The target is the nitrite reductase small subunit NirD from Sulfidibacter corallicola.

Target sequence: MSSAPRWQVVGHIDQIPLRGARVVQTPLGNIALFRAAVDRVYALEDRCPHRGGPLSEGLVHNGRVTCPLHQYVIELDTGEAVYPDEGCVTTYPVRLEEGRIEIDLTGSRQTEPSPSGCAV

Starting binder sequence: NLQQLLNSPPGRMMRKEVAKFSEEEARDIIRIARRRINSPFTSPELKIFYKAFLEILRERFPHLFQ

Every structure and outcome here is a model's prediction, and none has been measured in an experiment.

Problem: Assess whether the mutation I32E, in the binder's third helix, damages binding to the target.

Solution: It does; predicted binding suffers. I32 rests against target R19, whereas glutamate only grazes target P17, R19, G20 and L59, and binder I29 loses contact with target L59. No salt bridge forms, so the new charge probably cannot repay the lost nonpolar contact. The starting design remains the incumbent, the best design so far.

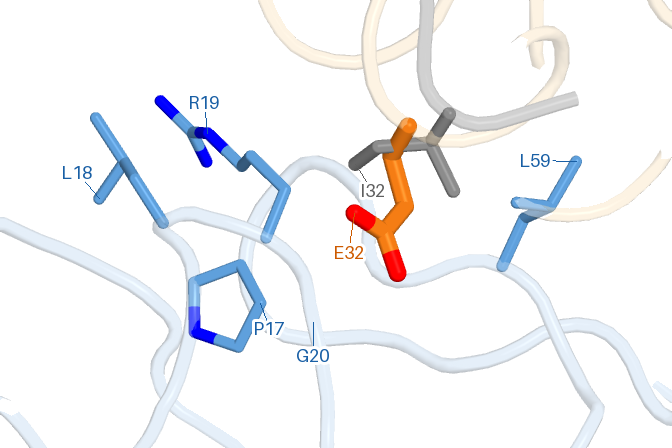
I32E beside target P17, R19, G20 and L59, with the old side chain gray, the new one orange and target residues blue. Only one of the repeated predictions is pictured each time, with dashes for its possible hydrogen bonds; the text goes by what most predictions agree on, which may be fewer bonds.

Problem: Does the variant with P10N in helix 2 and F49V in helix 4 hold the target more tightly?

Solution: Seemingly not; its predicted grip loosens greatly. In the incumbent, P10 touches target Q71, and F49 spreads across target L59, T66, C67, P68 and Q71. The variant cannot be placed reliably. Valine is probably too small for that patch, though either mutation could be responsible.

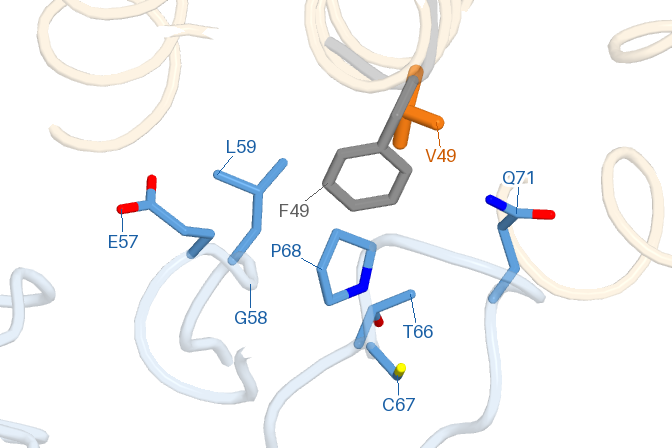
F49V near target L59, T66, C67, P68 and Q71.

Problem: Could you check whether E25T, in helix 3, gives the target a stronger partner than the incumbent?

Solution: Yes, a stronger partner is predicted. E25 lies against target R19, H61 and N62 and hydrogen-bonds to the N62 backbone. Threonine engages only R19, but both leans on it and hydrogen-bonds to it. A compact side chain offering a hydroxyl and a methyl appears to suit this arginine. The E25T variant becomes the incumbent.

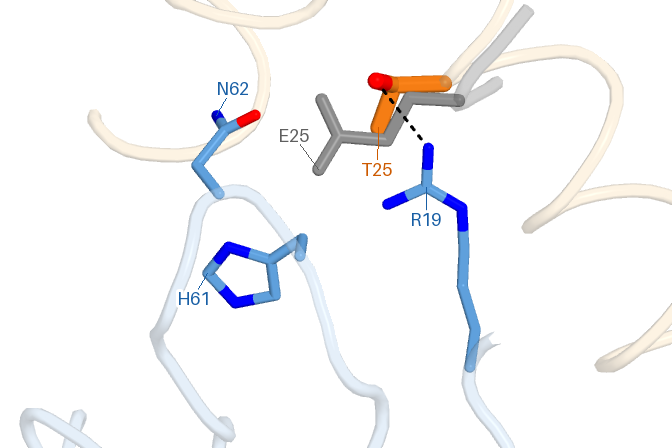
E25T with target R19, H61 and N62.

Problem: Is the variant with R36L in helix 3 and F53W in helix 4 an improvement over the incumbent?

Solution: No, it is predicted to be a large step backward. R36 hydrogen-bonds to the backbone of target E57 and G58; leucine has no side-chain donor and makes no lasting contact. Tryptophan keeps the contacts of F53 with target L59 and T66, while binder M14 loses target Q71. The missing hydrogen bonds and the bulkier ring are both plausible causes.

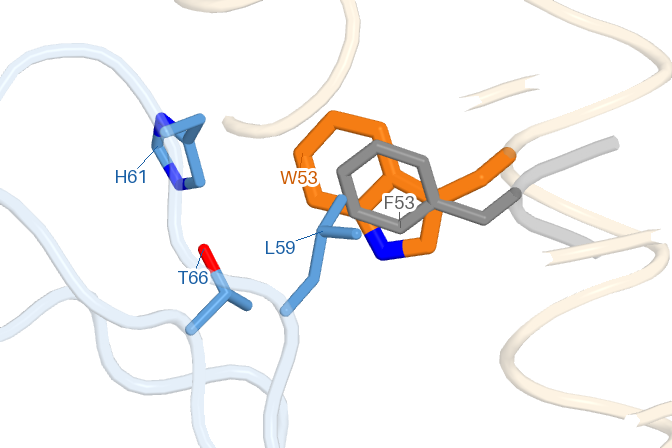
F53W with target L59, H61 and T66.

Problem: Label the variant with E17D in helix 2 and F21H in the following loop as gain, loss or neutral for binding.

Solution: A large predicted loss. E17 forms a salt bridge with target R64 and touches target H61 and V73, while F21 also rests on H61. One mutation shortens the acid and the other makes the ring more polar. With no dependable model of the complex, their effects cannot be separated here.

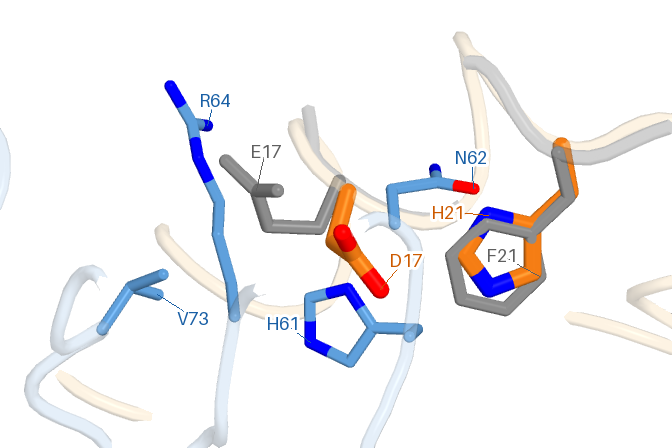
E17D and F21H, laid onto the earlier design's pose, near target H61, N62, R64 and V73.

Problem: True or false: F49I, in helix 4, weakens binding to the target.

Solution: True, predicted binding becomes far weaker. This mutation alone leaves the binder's position on the target uncertain. Isoleucine is hydrophobic too, but its branched shape probably cannot replace a flat ring reaching from target L59 to P68 and Q71.

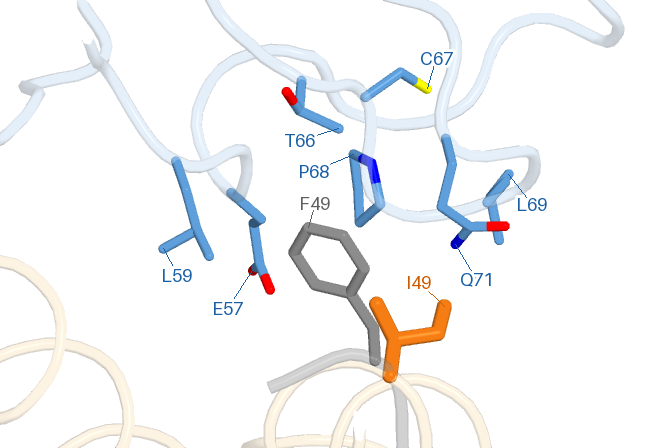
F49I near target L59, T66, C67, P68 and Q71.

Problem: Assess whether E17D by itself damages binding to the target.

Solution: It does; predicted binding suffers badly. Aspartate still touches target H61 but loses V73 and the salt bridge to R64. Binder M13 also loses target V73, and binder K20 is no longer close to R64. The charge is unchanged, which suggests that glutamate's extra methylene is needed to deliver it to the arginine.

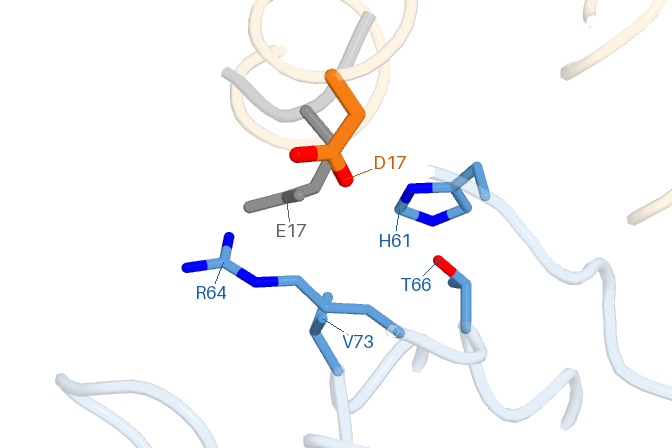
E17D with target H61, R64, T66 and V73.

Problem: Does the variant with I32V in helix 3 and L46N in helix 4 hold the target more tightly?

Solution: Seemingly not; its predicted grip stays similar. V32 touches target L59 where I32 touched R19. L46 lies against target E57 and P68, and asparagine keeps P68 while hydrogen-bonding to E57. Each position appears to trade one interaction for another, and the incumbent stays.

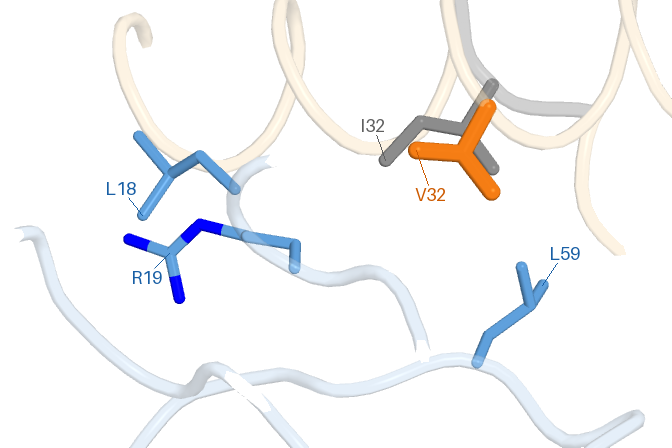
I32V with target L18, R19 and L59.

Problem: Could you check whether T25S, in helix 3, gives the target a stronger partner than the incumbent?

Solution: No, a much weaker one is predicted. Serine keeps the hydrogen bond to target R19 but no longer nestles against it, and a new backbone hydrogen bond between binder K20 and target N62 does not compensate. Threonine's methyl group therefore seems to matter considerably.

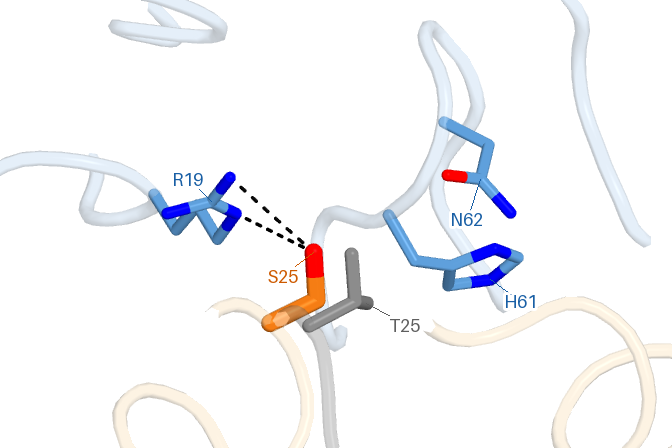
T25S with target R19, H61 and N62.

Problem: Is the F49Y variant, altered in helix 4, an improvement over the incumbent?

Solution: No, it is a predicted step backward. Tyrosine keeps target L59, T66 and P68, adds G58, and hydrogen-bonds to the backbone of L59 and T66, but gives up C67 and Q71. Accommodating the hydroxyl may shift the ring from its preferred seat, so extra hydrogen bonds need not help.

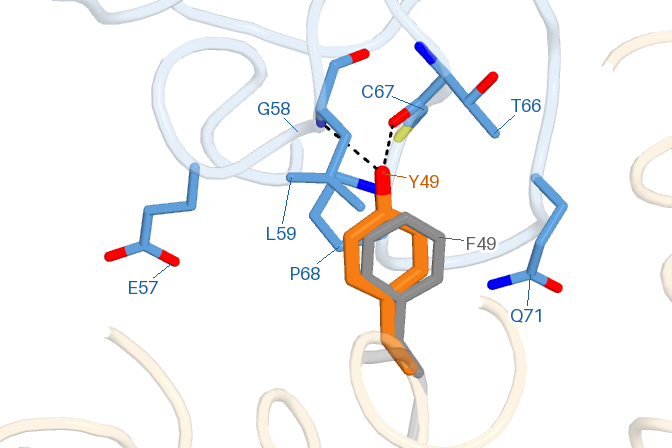
F49Y with target G58, L59, T66, C67, P68 and Q71.

Problem: Label the F49L variant as gain, loss or neutral for binding.

Solution: A large predicted loss. The broad contact of F49 with target L59, T66 to P68 and Q71 gives way to an uncertain binding arrangement. Leucine does not branch next to the backbone as isoleucine does, so their shared problem is more likely the missing aromatic ring.

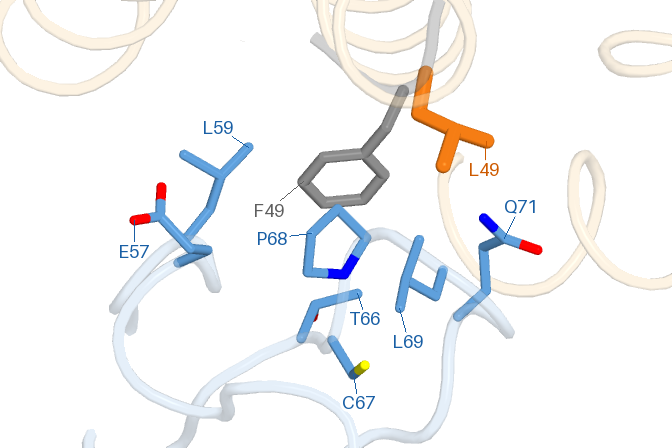
F49L near target L59, T66, C67, P68 and Q71.

Problem: True or false: K20M, in helix 2, weakens binding to the target.

Solution: False; predicted binding barely shifts. K20 puts a positive charge near target R64, while neutral methionine just brushes target N62 and R64. Removing the apparent repulsion brings no clear benefit, perhaps because flexible lysine can already avoid most of it. The incumbent keeps K20.

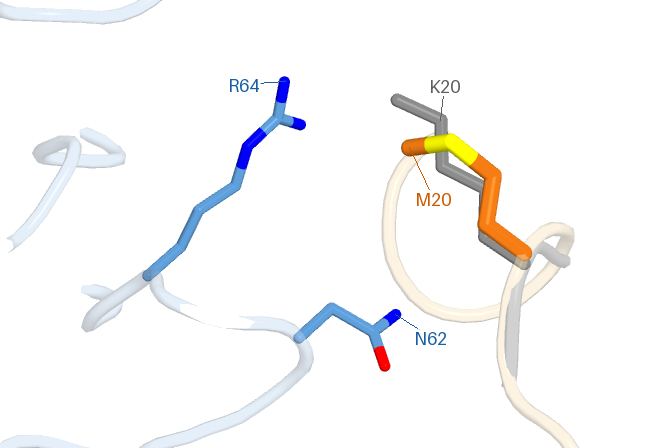
K20M with target N62 and R64.

Problem: Assess whether M13R and K16R together, both in helix 2, damage binding to the target.

Solution: They don't; predicted binding improves. M13 touches target V73, whereas R13 lies along target Y72 and D85, forms a salt bridge with D85 and hydrogen-bonds to the H70 backbone. K16 has no lasting contact, and R16 only skims target P84. Binder P10 also gains target H70, and binder F49 gains target G58. A long, positive side chain at 13 looks well matched to this acidic loop, but neither mutation is tested alone. Both enter the incumbent.

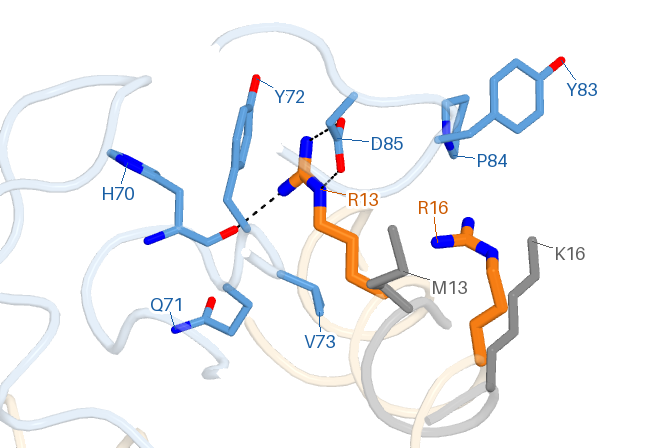
M13R and K16R with target H70, Y72, V73, P84 and D85.

Problem: Does the L46V variant, altered in helix 4, hold the target more tightly?

Solution: Seemingly not; its predicted grip loosens greatly. Valine keeps target P68 but loses E57, and binder P10 loses target H70. New hydrogen bonds from binder R13 and Y50 to the target backbone, at Q71 and G58 respectively, do not offset this. Valine may be too short to span E57 and P68.

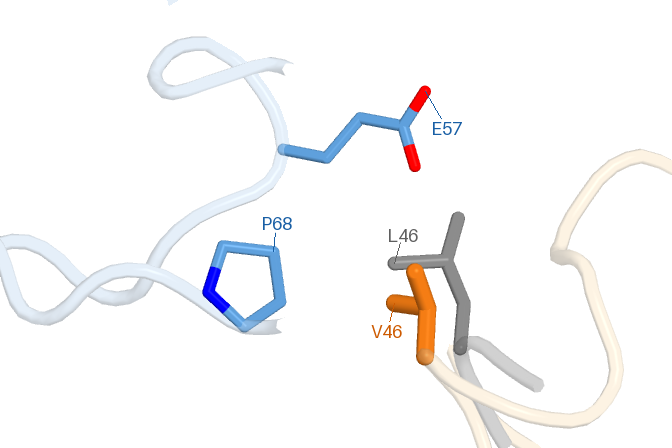
L46V with target E57 and P68.

Problem: Could you check whether L46N alone gives the target a stronger partner than the incumbent?

Solution: No, an equivalent one is predicted. Asparagine again touches target P68 and hydrogen-bonds to E57, although binder P10 loses target H70 and binder F49 loses target G58. Reaching both E57 and P68 appears to matter more here than being hydrophobic. The incumbent keeps L46.

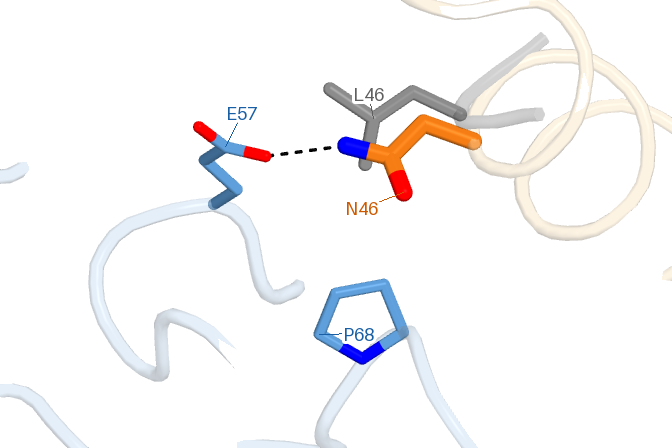
L46N with target E57 and P68.

Problem: Is the variant with R13F in helix 2 and L46G in helix 4 an improvement over the incumbent?

Solution: No, it is a large predicted step backward. No trustworthy placement emerges. Phenylalanine cannot reproduce the salt bridge to target D85 or the hydrogen bond to the H70 backbone. Glycine has no side chain to offer target E57 and P68, and may destabilize its helix. Either change could account for the decline.

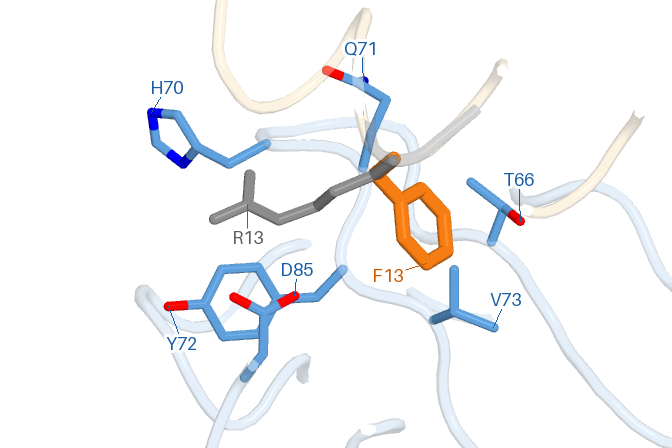
R13F, laid onto the earlier design's pose, near target H70, Q71, Y72 and D85.

Problem: Label the P10G variant, altered in helix 2, as gain, loss or neutral for binding.

Solution: A predicted gain. P10 presses against target H70 and Q71, which glycine touches only lightly. Binder L5, in helix 1, picks up target Q71, while binder F49 loses target G58. These contacts do not clearly explain the gain, though removing the rigid proline may let the neighboring helices settle better. P10G joins the incumbent.

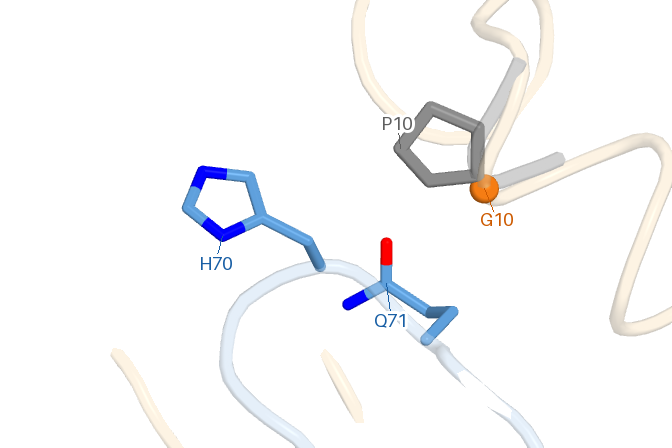
P10G with target H70 and Q71.

Problem: True or false: E17Y in helix 2, together with L46M in helix 4, weakens binding to the target.

Solution: True, predicted binding becomes far weaker. Tyrosine touches target H61, R64 and V73 but cannot form the salt bridge. Methionine keeps target P68 and trades E57 for P54. Binder R13 also stops lying against target D85, and binder K20 no longer neighbors target R64. Each mutation removes an interaction that earlier variants suggest is important, so neither can be singled out.

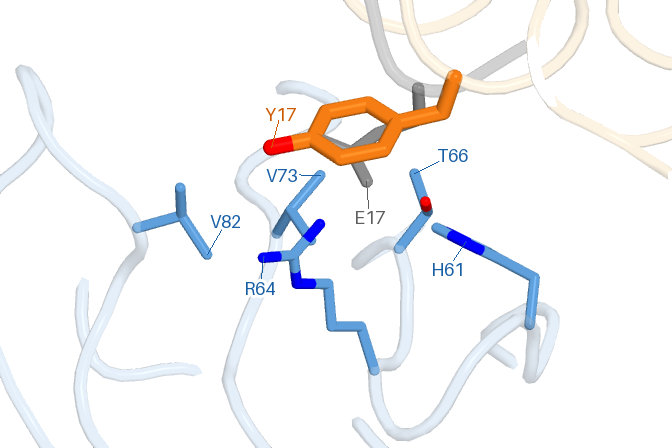
E17Y with target H61, R64, T66, V73 and V82.

Problem: Assess whether L5I in helix 1, together with M14Y in helix 2, damages binding to the target.

Solution: It does; predicted binding suffers badly. L5 and M14 both touch target Q71. Isoleucine loses that contact, while tyrosine keeps it and adds target T66, which binder F49 now loses. The new ring may crowd F49, but L5I could contribute too.

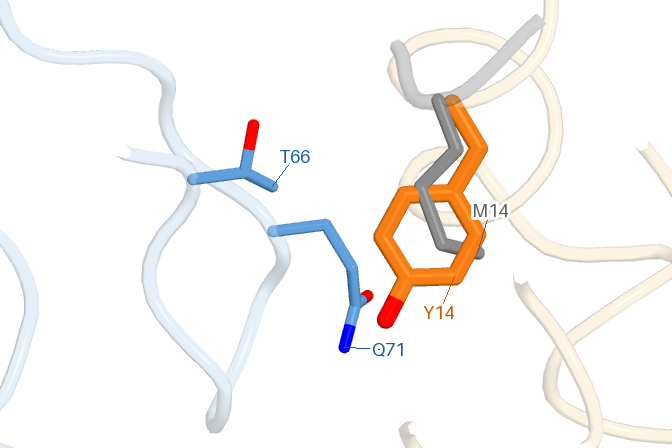
M14Y with target T66 and Q71.

The best design overall carries P10G, M13R, K16R and E25T. Its predicted binding is far better than that of the starting design, and its interface is modelled with confidence.

Final binder sequence: NLQQLLNSPGGRRMRREVAKFSEETARDIIRIARRRINSPFTSPELKIFYKAFLEILRERFPHLFQ

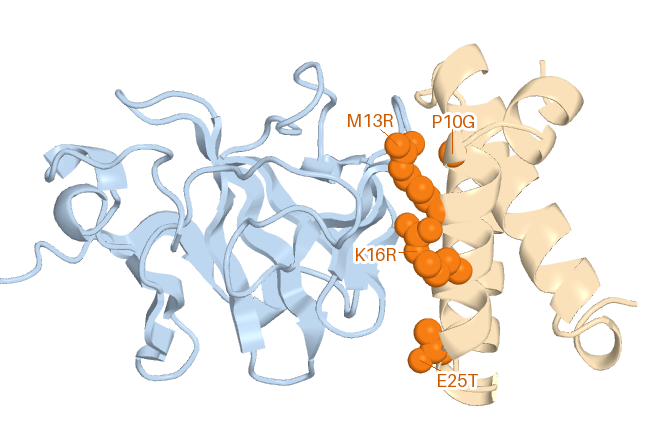
The whole final complex, with the target pale blue, the binder pale orange and the side chains that differ from the start as orange spheres.

What does this target want from a binder? The predictions favor phenylalanine at binder position 49, covering target L59, T66 to P68 and Q71, over both aliphatic side chains and tyrosine. They favor glutamate at 17, long enough to pair with target R64, and threonine at 25, which both hydrogen-bonds to target R19 and rests against it. Position 46 does best with a side chain that reaches target E57 and P68, as leucine and asparagine do. Glycine is preferred to proline at 10. Arginine at 13 pairs with target D85, although its apparent benefit is seen only alongside K16R.

The modelled interface also includes binder L5 and M14 at target Q71, F21 at target H61, and D28 and I32 at target R19. Binder I29, Y50 and F53 gather around target L59, while binder R36 and Y50 hydrogen-bond to the nearby target backbone. Most of these are not tested individually.

The predictions argue against shortening the side chains at 17 and 25, placing valine at 46 or glutamate at 32, and exchanging F49 for a residue that merely resembles it.